Reading an antibody interface on a HicB family protein

The target is a HicB family protein from Cyanophyceae, and the sequence shown may be one domain of it.

Target sequence: MLTYKGYTGNIEIDLDTGILFGRVLDIKDVITFQGQTVEEARQEFYNSIDDYLEFCEELGETPEQPLADQLTFQKTP

Starting antibody, heavy and light variable domains, each numbered sequentially from its first residue: VH: QVQLQESGPGLVAPSQSLSITCTVSGFSLSTSKVNWVRQPPGKGLEWLGMIDQDGKTYYNSALKSRLSISKDNSKSQVFLKMNSLHTDDTARYYCARTRLSAMFYWGQGTTLTVSS VL: DIVLTQSPASLSASVGETVTITCRASGNVFNVLAWYQQKQGKSPQLLVYYASNLADGVPSRFSGSGSGTQYSLKINSLQPDDFGSYYCQHNLLSIATFGGGTKLEIK

Computed backbone of the complex, before any changes:
């Protein structure tokens, strides 16, 4: 649903509280984000990715890439 | 290497104001969230507040009227100011960096004593 | 504001025992819950984040579990180095709160 710098994130709503929750998809690390509005959740998604990338650079580590081969092509008859 | 180091006045009289500085290295404040946490002697941890990447601040609701958190990204410094000090504010004050919604990196803390 | 209540407040156990510390939240914290260990005179150190993920370098005898309003930290095969204080912490909508702490004493 959300995309930023090659990463994809979902957003779900908790119906009891109205809080929006999301997670960055297709990586081993658990990167989550929250908001009371879609705009807040989107901004937290961007911030979480930027923080993750900065952290990887600080450690000299290569950031996890989303599965490049996870793209599911349509099965053609 | 990620490091956080707190510095403050050590001893302050009641009713005065506190200013504590957290100096960071090994990461950028423009992409990071930094928290302030205190611990009175022999007691538990108390979250004071946080400043995010964009400079937005969040505070412990019980202390909000007395707290101000700010930062200077170019100096790699985060500031905690607290007004109207009383002896219950005697504590060790920590700054800590959030990663993955948890505080992964902590400073060593600096002790504040509020005493007449 | 969400309040975290830890149980027990203090605990004595022998080396080799398994202990469980609980953290109850006054409202759902959606697994955004961490556990910290603090040895006397030292800064807190992260053990678990997002309810069940072990931080790097934490021994596998530590584990976190739970969801909703009920969370636990389990320490299998308690070692002498495990004594100290333990805190849970939520971080919901950028507001954090610590539990009251559990002091673990080794007999």
């Amino acid at each position: 649903m959300l995309t930023y710098k090659g990463y994809t994130g979902n957003i779900e709503i908790d119906l009891d509280t109205g809080i929006l929750f999301g997670r960055v998809l297709d990586i081993k690390d658990v990167i989550t984000f929250q908001g009371q509005t879609v705009e807040e959740a989107r901004q937290e998604f961007y911030n979480s990715i930027d923080d993750y990338l900065e952290f990887c650079e600080e450690l000299g580590e290569t950031p996890e890439q989303p599965l490049a081969d996870q793209l599911t092509f349509q099965k053609t008859p | 290497q990620v490091q956080l180091q707190e510095s403050g006045p050590g001893l302050v009289a009641p009713s005065q104001s506190l200013s504590i500085t957290c100096t960071v290295s090994g990461f950028s404040l423009s992409t990071s969230k930094v928290n302030w946490v205190r611990q009175p002697p022999g007691k538990g941890l108390e979250w004071l507040g946080m400043i995010d990447q964009d400079g937005k601040t969040y505070y412990n609701s019980a202390l909000k009227s007395r707290l101000s958190i700010s930062k200077d990204n170019s100096k790699s410094q985060v500031f905690l100011k607290m007004n109207s000090l009383h002896t219950d504010d005697t504590a060790r004050y920590y700054c800590a960096r959030t990663r993955l919604s948890a505080m992964f990196y902590w400073g060593q803390g600096t002790t504040l004593t509020v005493s007449s | 504001d969400i309040v975290l209540t830890q149980s027990p407040a203090s605990l004595s156990a022998s080396v080799g025992e398994t202990v469980t510390i609980t953290c109850r939240a006054s409202g759902n914290v959606f697994n955004v819950l961490a556990w910290y260990q603090q040895k006397q005179g030292k800064s807190p150190q992260l053990l678990v984040y997002y309810a069940s993920n072990l931080a790097d370098g934490v021994p596998s005898r530590f584990s976190g579990s739970g969801s909703g309003t009920q969370y636990s930290l389990k320490i299998n095969s308690l070692q002498p180095d495990d004594f100290g204080s333990y805190y849970c912490q939520h971080n919901l909508l950028s507001i954090a709160t610590f539990g009251g702490g559990t002091k673990l004493e080794i007999k």

Every structure and every binding outcome below is computed by a prediction model; none has been measured in an assay.

1. Which direction does predicted binding move with light F30V? In the starting design, F30 sits in the first light-chain loop and packs on target D14 and F21. Nowhere; predicted binding stays about flat, and the starting design remains the current lead. V30 still packs on F21 but no longer on D14. Nearby, light N28 gains a hydrogen bond to D14 and light V32 packs on Q34. Valine is smaller but still hydrophobic, so it probably keeps enough of the greasy contact, with the neighbours perhaps making up the rest.

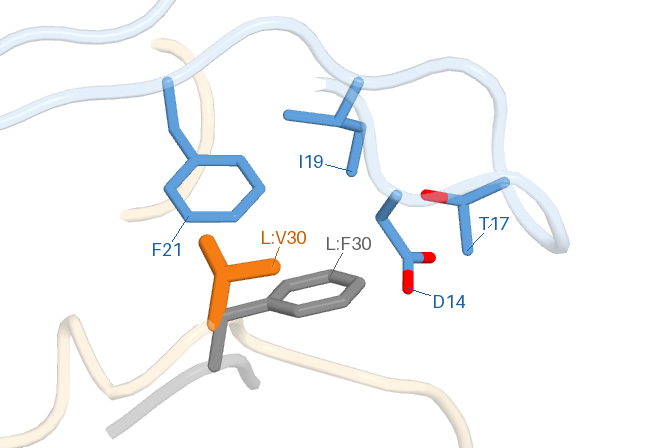
Light F30V, with the old side chain in gray, the new one in orange and target residues D14, T17, I19 and F21 in blue. In every panel, a dashed line is a polar contact in that particular model; the discussion ignores those that don't recur across predictions.

2. Does the combination heavy R99V + light F30S + light L93S favour binding or disfavour it? In the current lead, heavy R99 packs on target F55 and light F30 on D14 and F21. Light L93, in the third light-chain loop, packs on I19, Q34, G35 and Q36, and its backbone hydrogen-bonds to Q34. The prediction is that the trio disfavours binding, so the lead stays. V99 still packs on F55, joined there by heavy L100 and F104, and heavy D54 gains a hydrogen bond to N47. But S30 has no steady target contact, and S93 keeps only its backbone bond. Swapping two hydrophobic side chains for small polar ones probably costs packing, though the three mutations are not separated here.

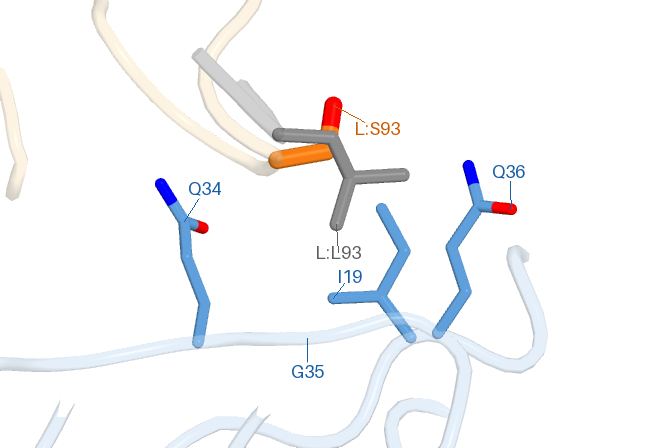
Light L93S beside target residues I19, Q34, G35 and Q36.

3. If heavy S28T were adopted, would it be worth keeping for binding purposes? S28 lies in the first heavy-chain loop, at the edge of the interface, with only marginal contact to target E54 and E58. Not especially; predicted binding barely changes, and the lead is kept. T28 makes no steady contact with the target. Threonine adds one methyl group to a similar polar side chain, and a position that contributes so little probably has little to lose.

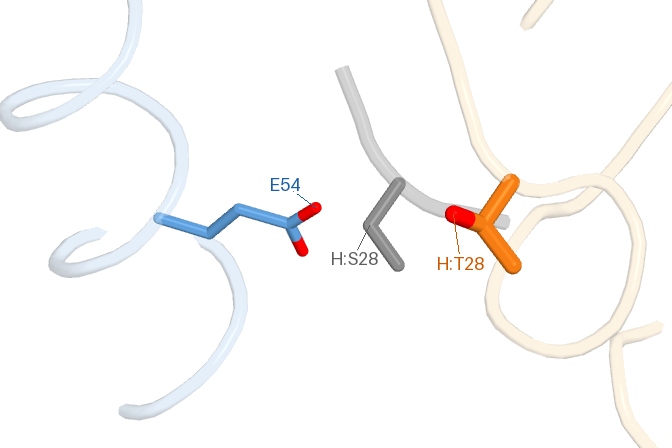
Heavy S28T beside target residue E54.

4. Does light N53T do anything to binding at all? N53 is in the second light-chain loop and only grazes target V30. Not really; the prediction is neutral, and the lead does not change. T53 grazes V30 just as lightly. One small polar side chain replaces another at the rim, so the surface offered to the target is probably much the same.

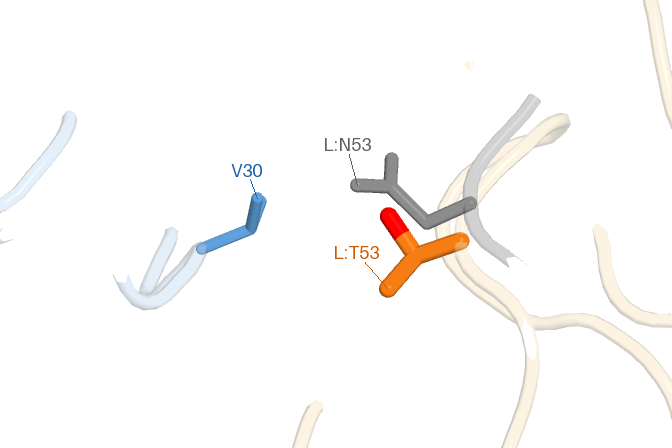
Light N53T beside target residue V30.

5. Hypothetically, would light L93I make this binder worse at binding the target or better? L93 packs on target I19, Q34, G35 and Q36 while its backbone hydrogen-bonds to Q34. Neither better nor worse, by the prediction, so L93 stays in the lead. I93 keeps every one of those contacts, the backbone bond included. Leucine and isoleucine are equally hydrophobic and the same size, which probably explains why the target side hardly registers the exchange.

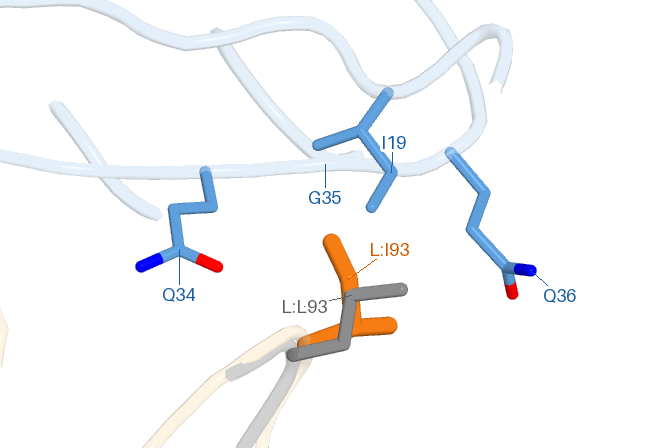
Light L93I beside target residues I19, Q34, G35 and Q36.

6. Would the heavy R99T design bind the target weaker than the current lead, or stronger? R99 sits in the third heavy-chain loop, where it packs on target F55. Stronger, most likely: the prediction is a plain improvement, and R99T becomes the current lead. T99 packs on both D51 and F55. Around it, heavy L100 and F104 now pack on F55 too, and heavy V2 packs on E58. A likely reason is size: a short side chain leaves more of F55 open to its hydrophobic neighbours than a long arginine does. The earlier valine at this position drew L100 and F104 to F55 in the same way, although that design also carried two light-chain changes.

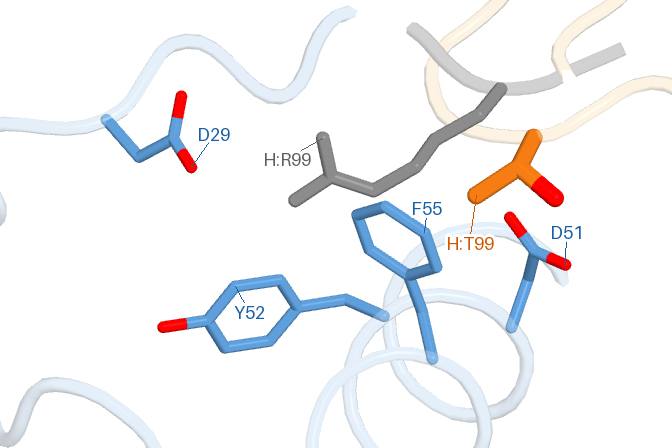
Heavy R99T beside target residues D29, D51, Y52 and F55.

7. Which direction does predicted binding move with heavy T31A? In the new lead, T31, in the first heavy-chain loop, hydrogen-bonds to target E54. Nowhere; it stays about flat, and the lead keeps its threonine. A31 has no side-chain polar group, so the hydrogen bond is gone, leaving faint contact with D50, D51 and E54. The bond is probably worth little overall, perhaps because it sits near the edge, where water can satisfy E54 instead.

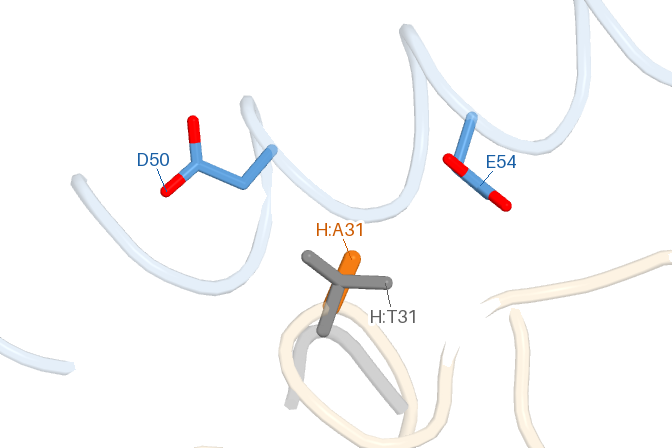
Heavy T31A beside target residues D50 and E54.

8. Does heavy R97Y + heavy Y105K + light Y50W favour binding or disfavour it? In the lead, heavy R97 forms salt bridges with target D51 and E58, heavy Y105 packs on F55, and light Y50 packs on V30 and T32. The prediction is that it disfavours binding, by a large margin, and the lead stands. The model no longer settles on a trustworthy placement for this design, so no new contacts can be read from it. Tyrosine cannot replace arginine's positive charge opposite two acids, which is a plausible part of the loss. The other two mutations may contribute as well.

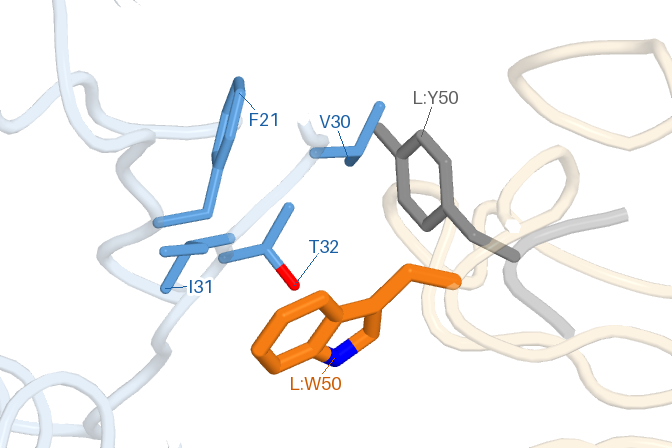
Light Y50W beside target residues F21, V30, I31 and T32.

9. If light D56F were adopted, would it be worth keeping for binding purposes? D56, in the second light-chain loop, places its negative charge close to target E61, which is also negative. Not especially; predicted binding barely changes, and D56 remains in the lead. F56 packs on F55 and L59, and light Y50 adds packing on F21. On paper that looks like a gain, with a like-charge pair removed and hydrophobic contact added. The contacts do not explain why the prediction stays level.

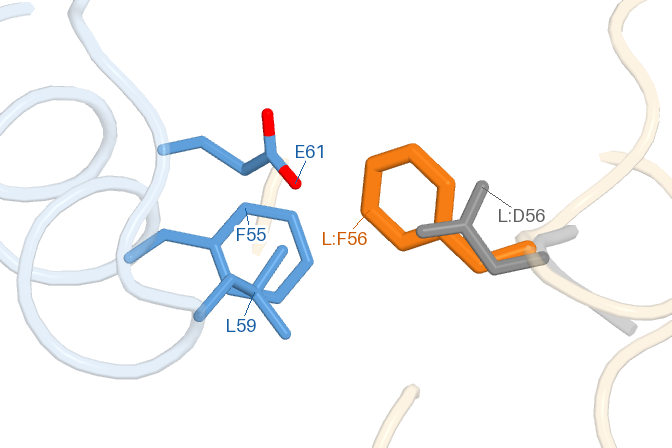
Light D56F beside target residues F55, L59 and E61.

10. Does heavy R97F + heavy Y105F + light Y49V do anything to binding at all? Heavy R97 holds its salt bridges with target D51 and E58, heavy Y105 packs on F55, and light Y49, a framework residue, hydrogen-bonds to D29. Yes, it weakens it: the predicted drop is large, and the lead is unchanged. Once again the model gives no dependable placement, so the new side chains cannot be assigned contacts. As with tyrosine at position 97, phenylalanine brings no positive charge to the acidic pair, which may be part of the reason. Valine also cannot make the side-chain hydrogen bond that Y49 made, and this design does not separate the effects.

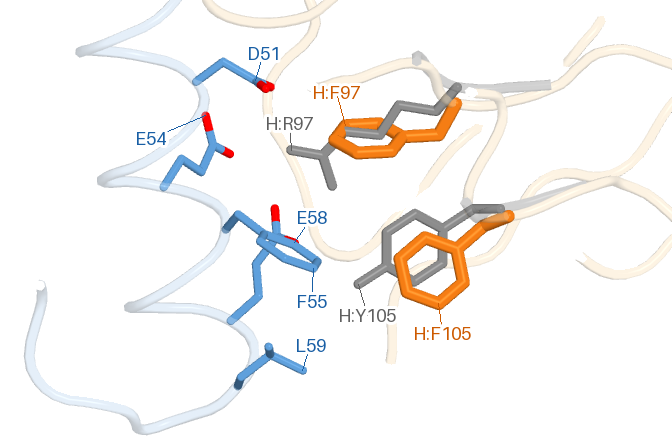
Heavy R97F and Y105F, laid onto the earlier design's pose, beside target residues D51, E54, F55, E58 and L59.

11. Hypothetically, would heavy T31H make this binder worse at binding the target or better? T31 in the lead hydrogen-bonds to target E54. Neither better nor worse, by the prediction, and T31 is retained. H31 loses that bond and has only slight contact with D51 and E54. Like alanine before it, histidine gives up the bond without a visible penalty, so this position probably tolerates side chains of quite different size.

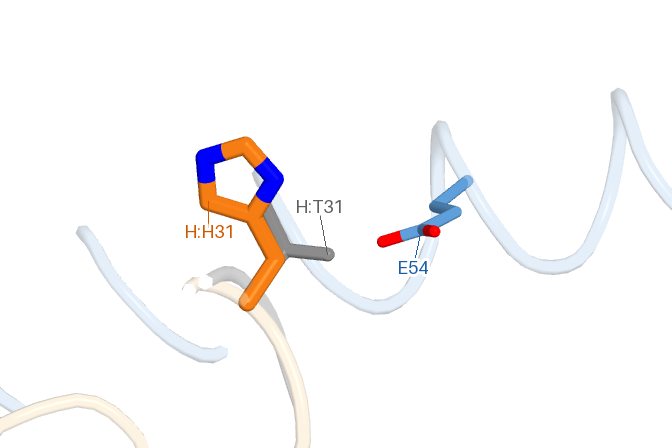
Heavy T31H beside target residue E54.

12. Would the heavy R97G + heavy L100I + light V32D design bind the target weaker than the current lead, or stronger? Heavy R97 makes salt bridges with target D51 and E58, heavy L100 packs on F55, and light V32 packs on F21. Weaker, most likely, and by a large predicted margin; the lead holds. G97 has no steady target contact, I100 only grazes V30, and D32 still packs on F21. The whole binder shifts on the target. Heavy K33 loses its salt bridge with E44, while heavy F27 and T31 pack on F55 and E54, and heavy Q53 hydrogen-bonds to D51. Glycine has no side chain with which to answer the acids, a likely contributor, but the three mutations arrive together.

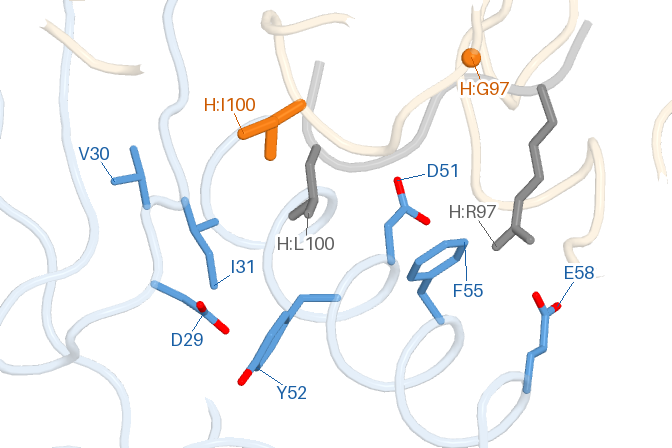
Heavy R97G and L100I beside target residues D29, V30, I31, D51, Y52, F55 and E58.

13. Which direction does predicted binding move with light F30W? F30 packs on target D14 and F21 in the lead. Upward; the predicted gain is plain, and W30 joins T99 in the new lead. W30 packs on E12, D14 and F21 and also hydrogen-bonds to D14. Elsewhere, heavy S101 gains a hydrogen bond to T32. Tryptophan is a larger aromatic than phenylalanine and carries a polar group, so it can probably cover F21 and satisfy D14 at once.

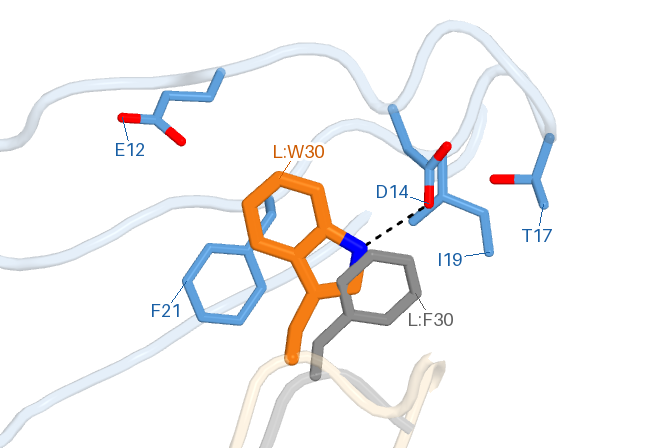
Light F30W beside target residues E12, D14, T17, I19 and F21.

14. Does heavy D54Y + heavy L100K + heavy S101Q favour binding or disfavour it? In the lead, D54 hydrogen-bonds to target N47, L100 packs on F55, and S101 hydrogen-bonds to T32. The prediction is that the trio favours binding, plainly, and all three mutations enter the lead. Y54 packs on N47 and hydrogen-bonds to both Q43 and N47. K100 still packs on F55 while adding packing and a salt bridge with D29, and the Q101 side chain hydrogen-bonds to the backbone of T32. Heavy F27 now packs on E58, and heavy D52 no longer sits close to the like-charged E44. Lysine's positive charge suits D29, a probable help, but the credit cannot be divided among the three.

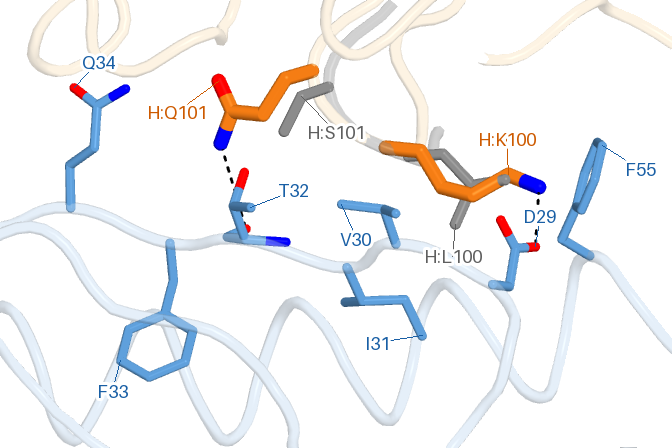
Heavy L100K and S101Q beside target residues D29, V30, I31, T32, F33, Q34 and F55.

15. If heavy G26A + heavy T31S + heavy F104K were adopted, would the set be worth keeping for binding purposes? G26 only grazes target E58, T31 hydrogen-bonds to E54, and F104 packs on F55. No; predicted binding declines sharply with it, and the lead stays. A26 grazes E58 as before and S31 keeps the bond to E54, but K104 has no steady target contact. Heavy F27 also loses its packing on E58 and heavy T99 its hydrogen bond to D51, while light N53 gains packing on V30. Putting a charged lysine where an aromatic ring met F55 is the likeliest cause, though it is not tested alone.

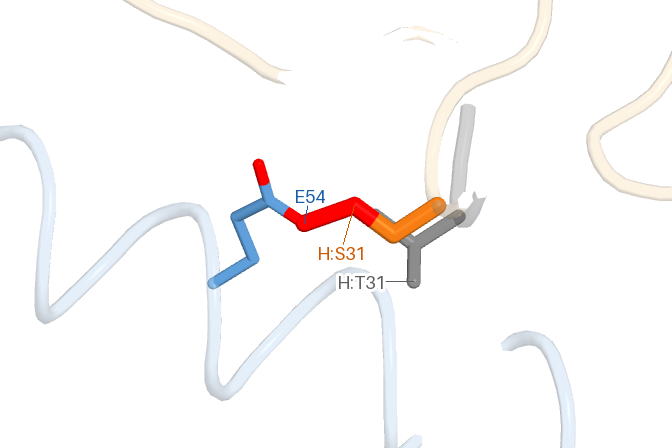
Heavy T31S beside target residue E54.

16. Does heavy Y105F do anything to binding at all? Y105, late in the third heavy-chain loop, packs on target F55. Not really; the prediction is neutral, and the lead keeps its tyrosine. F105 packs on F55 just as Y105 does. The two differ only by a hydroxyl group, so the aromatic ring is probably what matters here.

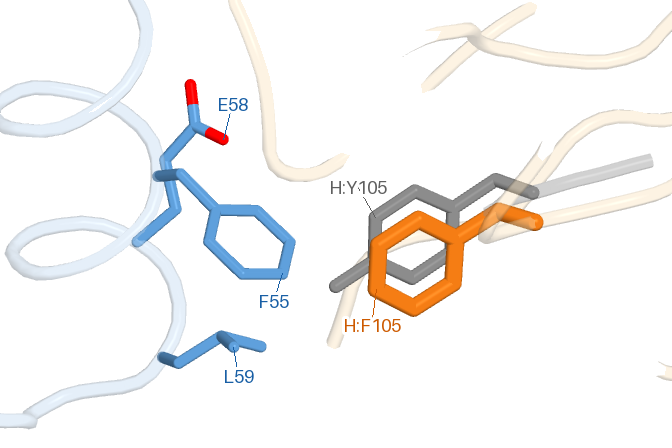
Heavy Y105F beside target residues F55, E58 and L59.

17. Hypothetically, would heavy T31S + heavy K100L + light W30F make this binder worse at binding the target or better? T31 hydrogen-bonds to target E54. K100 packs on D29 and F55 and forms a salt bridge with D29. W30 packs on E12, I13, D14 and F21 and hydrogen-bonds to D14. Worse, by a plain predicted margin, so the lead is not replaced. S31 keeps its bond. L100 packs on Y52 and F55, with a backbone hydrogen bond to D51, but the salt bridge is gone. F30 packs on D14, I19 and F21 without hydrogen-bonding to D14. Heavy R97 adds a salt bridge with E54 and light L92 packs on Q34, yet the losses probably outweigh these gains. How much each mutation costs is not resolved.

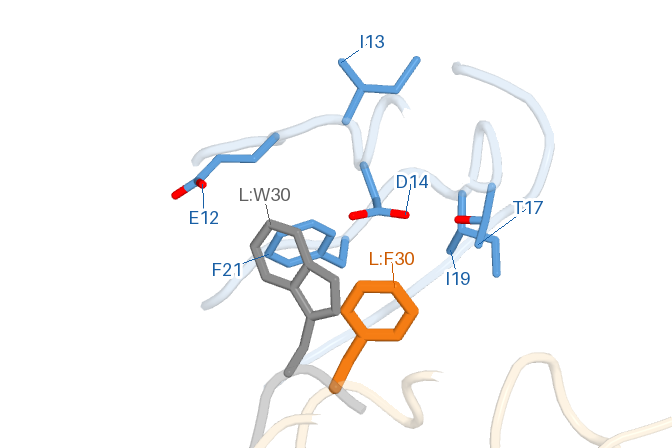
Light W30F beside target residues E12, I13, D14, T17, I19 and F21.

The best design overall is therefore the lead carrying heavy D54Y, R99T, L100K and S101Q with light F30W. Its predicted binding is far better than that of the starting antibody.

Final antibody, heavy and light variable domains: VH: QVQLQESGPGLVAPSQSLSITCTVSGFSLSTSKVNWVRQPPGKGLEWLGMIDQYGKTYYNSALKSRLSISKDNSKSQVFLKMNSLHTDDTARYYCARTTKQAMFYWGQGTTLTVSS VL: DIVLTQSPASLSASVGETVTITCRASGNVWNVLAWYQQKQGKSPQLLVYYASNLADGVPSRFSGSGSGTQYSLKINSLQPDDFGSYYCQHNLLSIATFGGGTKLEIK

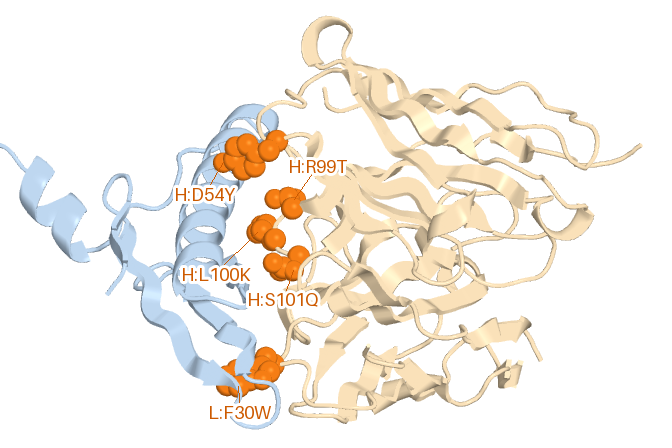
The whole final complex, with the target in pale blue, the binder in pale orange and the side chains that differ from the start as orange spheres.

What does this target want from a binder? The predictions favour a positive charge at heavy 97, facing target D51 and E58. Every design that gives up R97 falls far behind, though always alongside other mutations. Around target F55 they favour a short side chain at heavy 99, with aromatic rings at heavy 104 and 105. The hydroxyl at 105 is dispensable, and lysine at 104 looks like a poor choice.

Near target D29, lysine at heavy 100 is a reasonable pick, as are tyrosine at heavy 54 and glutamine at heavy 101 for polar contacts with the target, but these three were only seen to help together. At light 30, a large aromatic that can also hydrogen-bond to D14 is favoured. Valine merely matches phenylalanine there, and serine appears only in a losing combination. Light 93 wants a hydrophobic side chain, leucine or isoleucine alike.

Heavy 28 and 31 and light 53 and 56 accept the single changes tried with little predicted effect, so they offer room for other aims. What to avoid is removing charge opposite the acids, or putting small polar or charged groups where the target offers a hydrophobic surface.